Client: The target is an anti-sigma factor antagonist from Actinomycetota: MRDTASKLDPTPVPPNVHSHLRVEVRSEPRATVLAVSGELDLASSPALEEALERVRESDPATLILDLRELVFIDSTGLSVLVKADQRARETGKRFGLVNGPSQVQRLLVLTGLTERLTMADTPEELLSGD

The starting nanobody, numbered sequentially along its chain, is: EVQLVESGGGLVQPGRSLTLSCAASGFTFPPYFMGWYRQAPGKQRELVAAIMSDIANYADSVKGRFTISRDNAKNSIYLQMNSLRPEDTALYYCAAILKSSSRAYWGQGTQVTVSS

Modelled complex:
């Protein structure tokens, strides 16, 4: 007789995908780009952290986090962004964000993070560092 | 209803310390953002410190002197202000920011005056 008590049944998904967050990694000649879509919160932040850790193995000179498809971010999600920026500064690497929709941008303004983070409207702007 | 009550302001001499408290009701951490803002006479309100899940963001003018902290059990945040200067004189507000598209909620403020 088998017990069928509830158990976690992890259906295989691509790494860095959760039920409400998707992280797509693109390695390009001038940067590694992580495109984030959906909701970045306490439950989904580990997916982004894992993707960032995997990207660090290739040690890209420039890392871009693309927020254009992000529809929600909470306090935990913002902490992940700040920590990624701090890590890049500590290792002499470039880290930049592509601006998300207005509701996300408003939180970044109100928390003062637009004054700390390198942000632009397109990935090309972040790469134009003269 | 979200309510924020600041306390701990006062008149202090330059070089001294002060601790501000903000008790909140109507929400809990996370997913809310909380922070301290200040407004000096004739100036725009500016960020002093914001606290996220486990890290903080500070205005450059207060880095190394001010520390924001939280106590989730008391639903409160604090601002430890050391090495106070006359330019720190302002009305200090506690704020909470709900959801990515939401407005900020503000307390009534507590006055800090740094003067000889």
């Amino acid at each position: 007789m088998r017990d069928t008590a509830s158990k976690l049944d992890p259906t295989p998904v691509p790494p860095n995908v959760h039920s409400h967050l998707r992280v797509e990694v693109r390695s390009e000649p001038r940067a590694t780009v992580l495109a984030v879509s959906g909701e970045l919160d306490l439950a989904s932040s580990p997916a982004l952290e894992e993707a960032l850790e995997r990207v660090r193995e290739s040690d890209p000179a420039t890392l871009i986090l693309d927020l254009r498809e992000l529809v929600f971010i909470d306090s935990t999600g913002l902490s992940v962004l700040v920590k990624a920026d701090q890590r890049a500064r500590e290792t002499g690497k470039r880290f930049g964000l592509v601006n998300g929709p207005s509701q996300v941008q408003r939180l970044l303004v109100l928390t003062g993070l637009t004054e700390r983070l390198t942000m632009a409207d397109t990935p090309e702007e972040l790469l134009s560092g003269d | 209803e979200v309510q924020l009550v600041e306390s701990g302001g006062g008149l202090v001499q330059p070089g001294r310390s002060l601790t501000l408290s903000c008790a909140a009701s109507g929400f809990t951490f996370p997913p809310y953002f909380m922070g301290w803002y200040r407004q000096a006479p004739g100036k725009q309100r500016e960020l002093v410190a914001a606290i996220m899940s486990d890290i903080a963001n500070y205005a450059d003018s207060v880095k190394g002197r001010f520390t924001i902290s939280r106590d989730n059990a008391k639903n409160s945040i604090y601002l430890q202000m050391n090495s106070l200067r006359p330019e720190d004189t302002a009305l200090y507000y506690c704020a909470a920011i709900l959801k990515s598209s939401s407005r900020a909620y503000w307390g009534q403020g507590t006055q800090v005056t740094v003067s000889s």

Consultant: None of these binders has been made or assayed; structures and outcomes alike are predictions.

Client: What happens with binder Tyr58 to Arg in CDR2, plus Ile97 to Tyr and Ser101 to Phe in CDR3?

Consultant: Predicted binding is far weaker. Originally, Ile97 rests against target Leu107 and Leu110, Tyr58's backbone hydrogen-bonds to target Arg116, and Ser101 has no lasting contact. This candidate cannot be placed reliably, so crowding by tyrosine is only a guess.

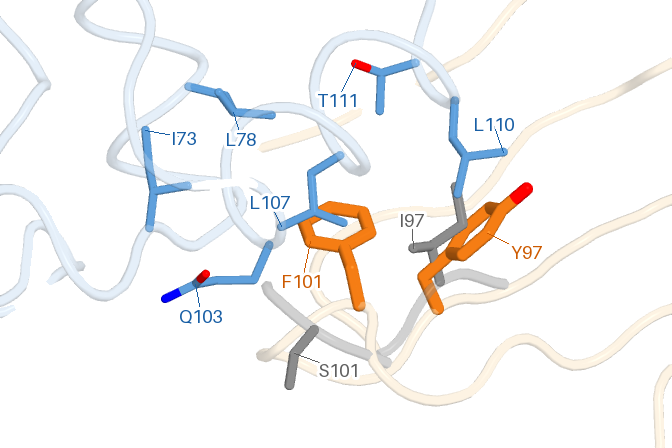
Ser101 to Phe and Ile97 to Tyr, overlaid on the parent's pose, with old side chains gray, new ones orange, and target residues including Leu107 and Leu110 blue. Each close-up shows one of several predicted models, with close polar atoms joined by dashes; some don't hold up in repeat predictions, and the text doesn't count them.

Client: And Tyr32 to Arg in CDR1, with Ser53 to Tyr in CDR2?

Consultant: That pair is predicted to diminish binding. Tyr32 only grazes target Ser75, whereas Arg32 engages target Phe72, Ile73 and Ser75. Tyr53 reaches target Leu42 and Thr76 but gives up serine's backbone bond to Ser75. Contacts also disappear elsewhere in each CDR, perhaps outweighing the gains.

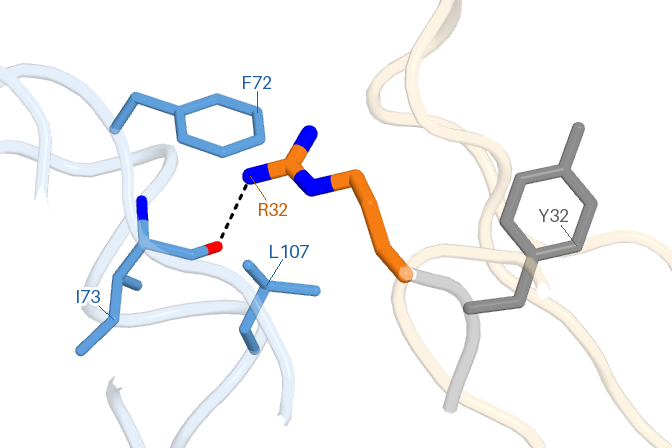
Tyr32 to Arg beside target Phe72, Ile73 and Leu107.

Client: What about Met52 to Leu in CDR2 and Ser100 to Gly in CDR3?

Consultant: Predicted binding is stronger, making this the parent sequence. Leu52 keeps methionine's contact with target Leu78 and trades Leu113 for Val82, still hydrophobic company. The pose shifts, and position 100 leaves target Gln103 and Leu107 to bond through its backbone with Ser75 and Thr76. Glycine's flexibility may allow that, though neither edit is isolated.

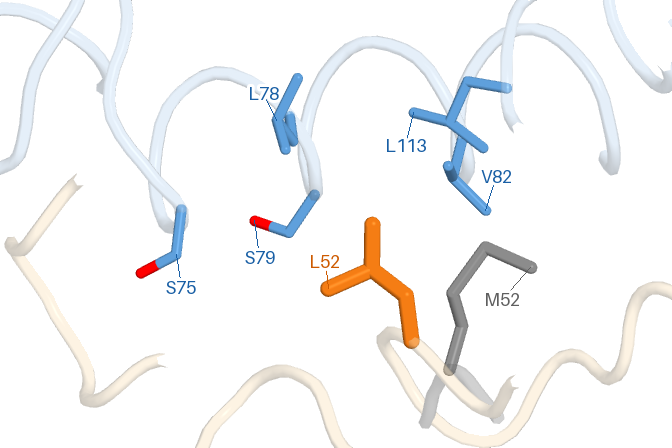
Met52 to Leu near target Leu78, Val82 and Leu113, with the old binder overlaid on the new pose.

Client: How do Leu52 to Phe and Ile55 to Tyr fare in CDR2?

Consultant: They are far inferior by the score. Phe52 loses target Val82 while spreading to Ser75, Ser79 and Thr111, and Tyr55 exchanges target Gln86 for Arg116. Gly100 also loses its bond to target Thr76. The rings may be too bulky against this helix.

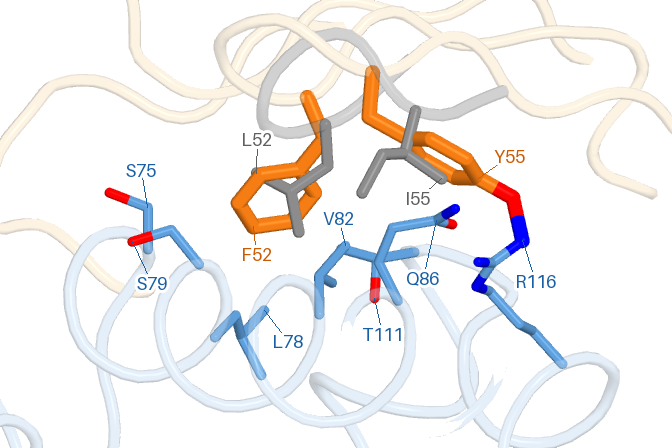
Leu52 to Phe and Ile55 to Tyr around target Leu78, Val82 and Arg116.

Client: And Gly100 to Gln with Ser102 to His, in CDR3?

Consultant: These are predicted to diminish binding sharply. Gln100 loses glycine's bonds to target Ser75 and Thr76, while position 102 leaves target Phe72 and merely brushes Gln103 and Arg106. The binder shifts, suggesting that the loop no longer fits as before.

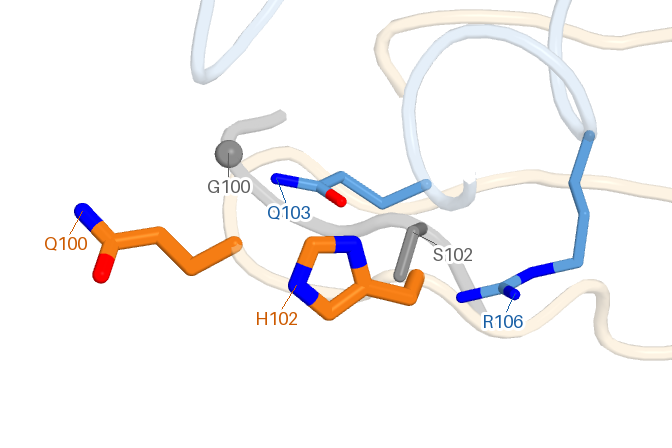
Gly100 to Gln and Ser102 to His with target Gln103 and Arg106, the old binder overlaid on the new pose.

Client: What about Ser53 to Asp, with Lys99 to Ile in CDR3?

Consultant: Predicted binding is about unchanged, so the parent sequence stays. Where serine hardly makes contact, Asp53 hydrogen-bonds to target Ser79 and forms a salt bridge with Lys83. Ile99 loosens lysine's packing against target Leu42, so the effects may cancel.

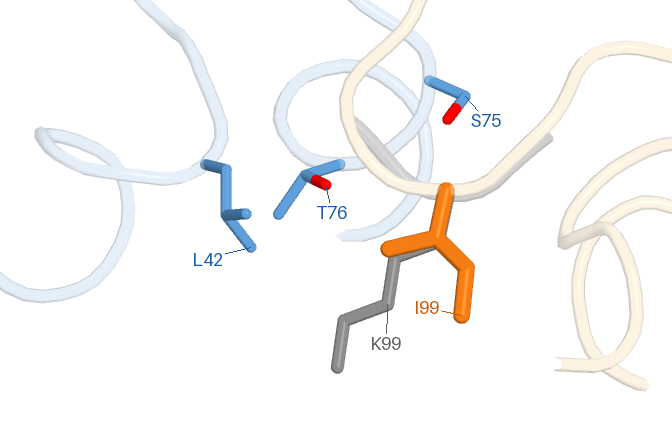
Lys99 to Ile near target Leu42, Ser75 and Thr76.

Client: Suppose Ser53 to Asp comes with Tyr32 to Leu?

Consultant: This candidate is predicted to boost binding and becomes the parent sequence. Asp53 again bonds to target Ser79 and pairs its negative charge with Lys83, now packing against both. Leu32 covers target Ser75, Thr76 and Ser79 as tyrosine does. Its smaller size may help aspartate settle, but the credit cannot be divided.

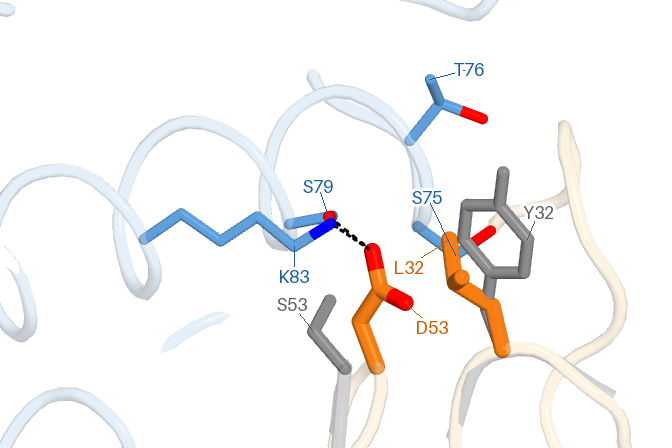
Tyr32 to Leu and Ser53 to Asp along target Ser75, Thr76, Ser79 and Lys83.

Client: How about Ile55 to Gln with Ile97 to Tyr?

Consultant: Predicted binding is much weaker, and no dependable pose emerges. In the parent sequence, Ile55 lies against target Val82, Lys83 and Gln86, while Ile97 skims target Leu107 and Leu110. Polar glutamine may suit the valine poorly, and Tyr97 again falls under suspicion.

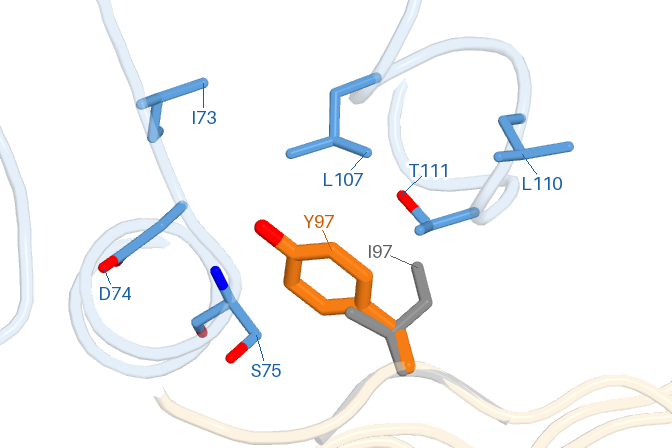
Ile97 to Tyr overlaid on the parent's pose near target Ser75, Leu107 and Leu110.

Client: And Gly100 to Arg with Ser101 to Leu?

Consultant: By the score, that is far inferior. Arg100 reaches target Leu42 but forfeits the backbone bonds to Ser75 and Thr76. Leu101 retains only part of serine's bonding to target Ser75. Close backbone approach seems to matter more here than added bulk.

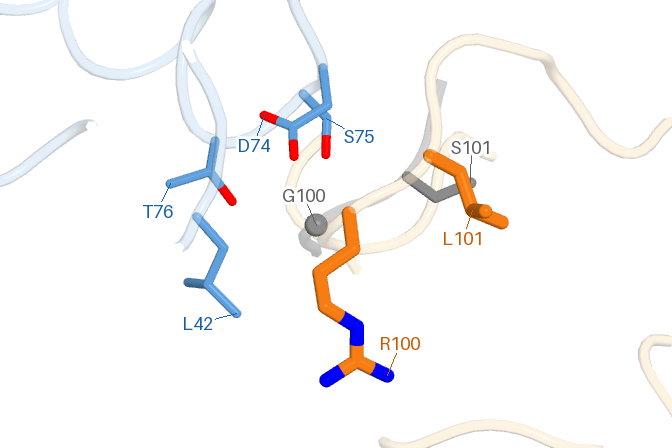
Gly100 to Arg and Ser101 to Leu beside target Leu42, Ser75 and Thr76.

Client: What do Leu32 to Phe and Phe33 to Thr do in CDR1?

Consultant: They are predicted to diminish binding greatly. Position 32 moves from target Thr76 and Ser79 to Leu78 and Thr111, while position 33 still meets Thr111. Binder Leu52 loses target Leu78, and Asp53 loses target Ser79, suggesting that the edits disturb CDR2.

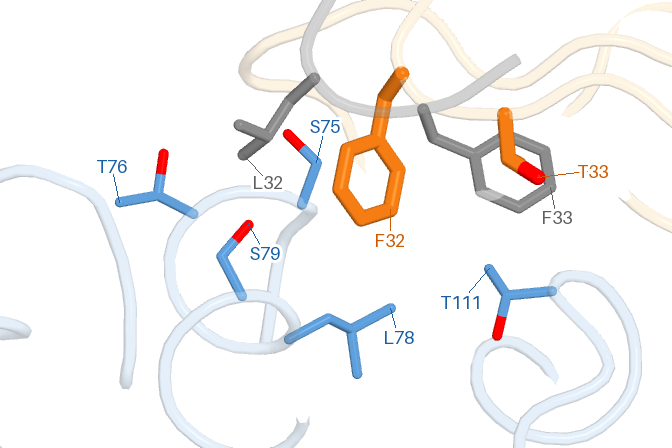
Leu32 to Phe and Phe33 to Thr near target Ser75, Leu78 and Thr111.

Client: And Pro30 to Ser in CDR1, with Ile97 to Leu?

Consultant: The candidate is comparable by the score and is not kept. Neither residue at position 30 holds a contact. Leu97 sits more snugly against target Ser75 and Leu107, but binder Leu32 loses target Thr76.

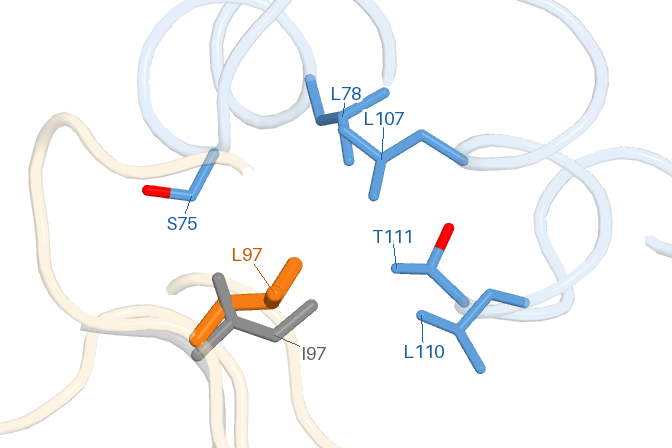
Ile97 to Leu among target Ser75, Leu107 and Leu110.

Client: What about Leu32 to Lys, Ala56 to Pro and Leu98 to Ala, one in each CDR?

Consultant: Predicted binding holds level, and the parent sequence stands. Lys32 keeps target Ser75 but drops Thr76 and Ser79. Position 56 still just grazes target Arg116, and position 98 bonds to target Ser75 through its backbone, which alanine also supplies. The contacts don't explain why the lost packing costs so little.

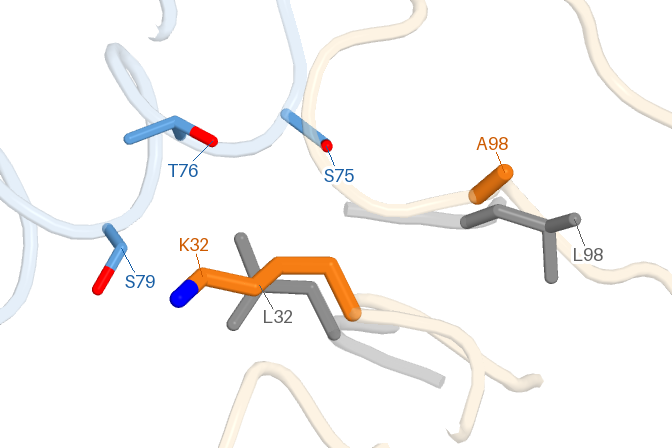
Leu32 to Lys and Leu98 to Ala beside target Ser75, Thr76 and Ser79.

Client: How do Leu32 to His, Phe33 to His and Lys99 to Ile compare?

Consultant: They are much inferior by the score. Both histidines preserve the earlier packing and add backbone bonds to target Ser75, and Ile99 retains target Leu42. However, binder Leu52 and Asp53 lose packing, and burying polar histidines may carry a cost.

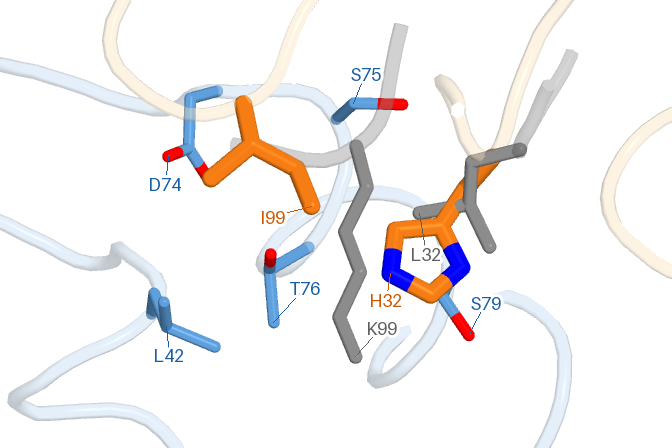
Leu32 to His and Lys99 to Ile near target Leu42, Ser75 and Ser79.

Client: And Ala56 to Ile with Gly100 to His?

Consultant: Predicted binding is far weaker. Position 56 stays marginal beside target Arg116. His100 still bonds to target Ser75 and Thr76 and adds Leu42, but binder Lys99 and Leu32 lose their respective contacts with Leu42 and Thr76. Histidine may be displacing its neighbours.

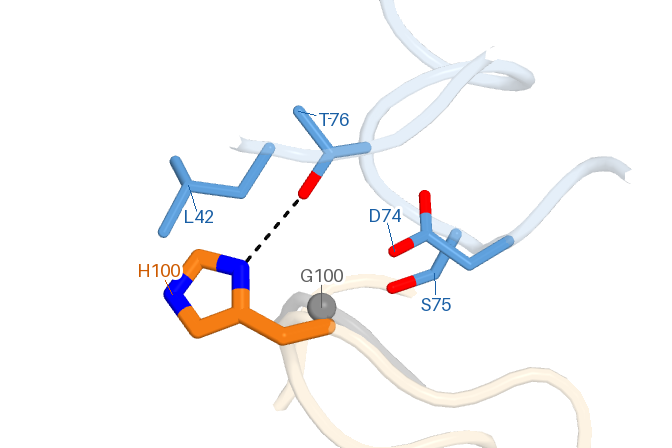
Gly100 to His beside target Leu42, Ser75 and Thr76.

Client: What about Phe33 to Tyr, with Ala104 to Phe in CDR3?

Consultant: Little change in binding is predicted, so the parent sequence remains. Tyr33 keeps the packing against target Thr111 and adds a hydrogen bond to its backbone. Phe104 closes onto target Leu110 as the binder's framework residues Tyr37 and Trp106 stop packing there, apparently an even trade.

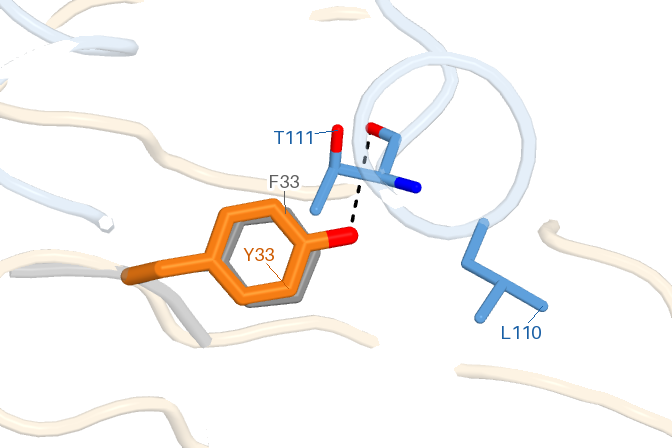
Phe33 to Tyr near target Leu110 and Thr111.

Client: And Phe33 to Gln with Gly100 to Asn?

Consultant: That is predicted to diminish binding severely. The edits remove the ring against target Thr111 and the glycine bonded to Ser75 and Thr76. Without a trustworthy pose, the cause stays uncertain.

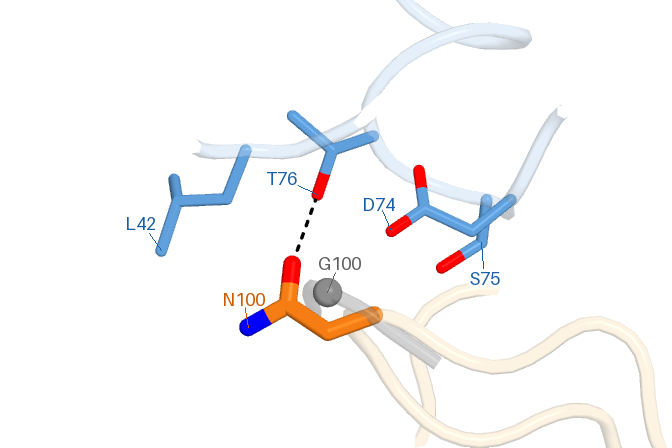
Gly100 to Asn overlaid on the parent's pose near target Leu42, Ser75 and Thr76.

Client: What about Phe33 to Tyr, Asn57 to Tyr in CDR2, and Lys99 to Phe?

Consultant: This candidate is superior by the score and becomes the parent sequence. Asn57 touches only target Arg116, whereas Tyr57 also covers target Gly112 and Leu113 and bonds to Thr111's backbone. Phe99 keeps target Leu42 and adds Thr76, while Tyr33 stays against target Thr111. The broader aromatic packing plausibly outweighs some lost CDR3 backbone bonding, though no edit is isolated.

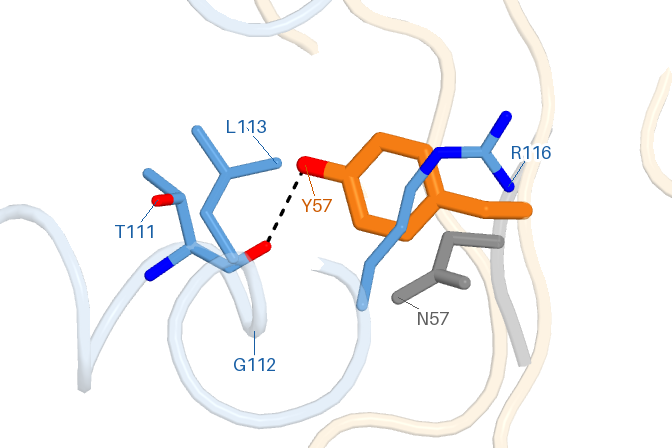
Asn57 to Tyr against target Thr111, Gly112, Leu113 and Arg116.

Client: Which candidate is best overall?

Consultant: That last one, with far stronger predicted binding than the start. It carries Tyr32 to Leu, Phe33 to Tyr, Met52 to Leu, Ser53 to Asp, Asn57 to Tyr, Lys99 to Phe and Ser100 to Gly: EVQLVESGGGLVQPGRSLTLSCAASGFTFPPLYMGWYRQAPGKQRELVAAILDDIAYYADSVKGRFTISRDNAKNSIYLQMNSLRPEDTALYYCAAILFGSSRAYWGQGTQVTVSS

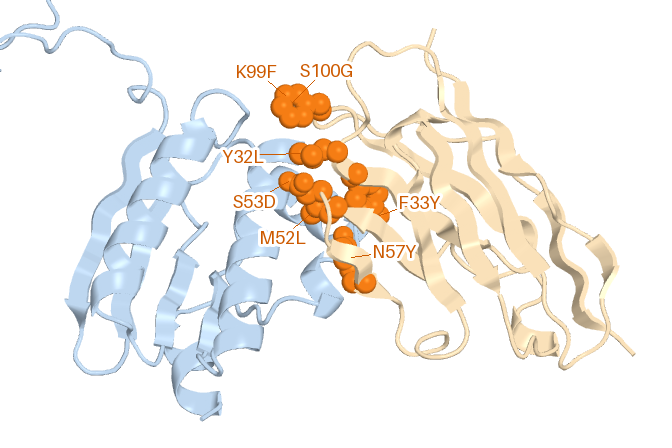
The final complex, with the target pale blue, the binder pale orange and side chains that differ from the start as orange spheres.

Client: So what does this target want from a binder?

Consultant: Along the target helix from Ser75 to Gln86, the predictions favor aliphatic side chains at binder positions 32, 52 and 55, though 32 also tolerates lysine, and aspartate at 53 facing target Lys83. They favor aromatics at 33 and 57 around target Thr111, and at 99 against target Leu42. Glycine at 100 appears to let the CDR3 backbone bond closely with target Ser75, while binder Tyr37 and Trp106 cover target Leu110.

They disfavor replacing Gly100, putting rings at 52 and 55 or tyrosine at 97, and using threonine, histidine or glutamine at 33. Every candidate combines edits, so these single-position preferences remain inferences.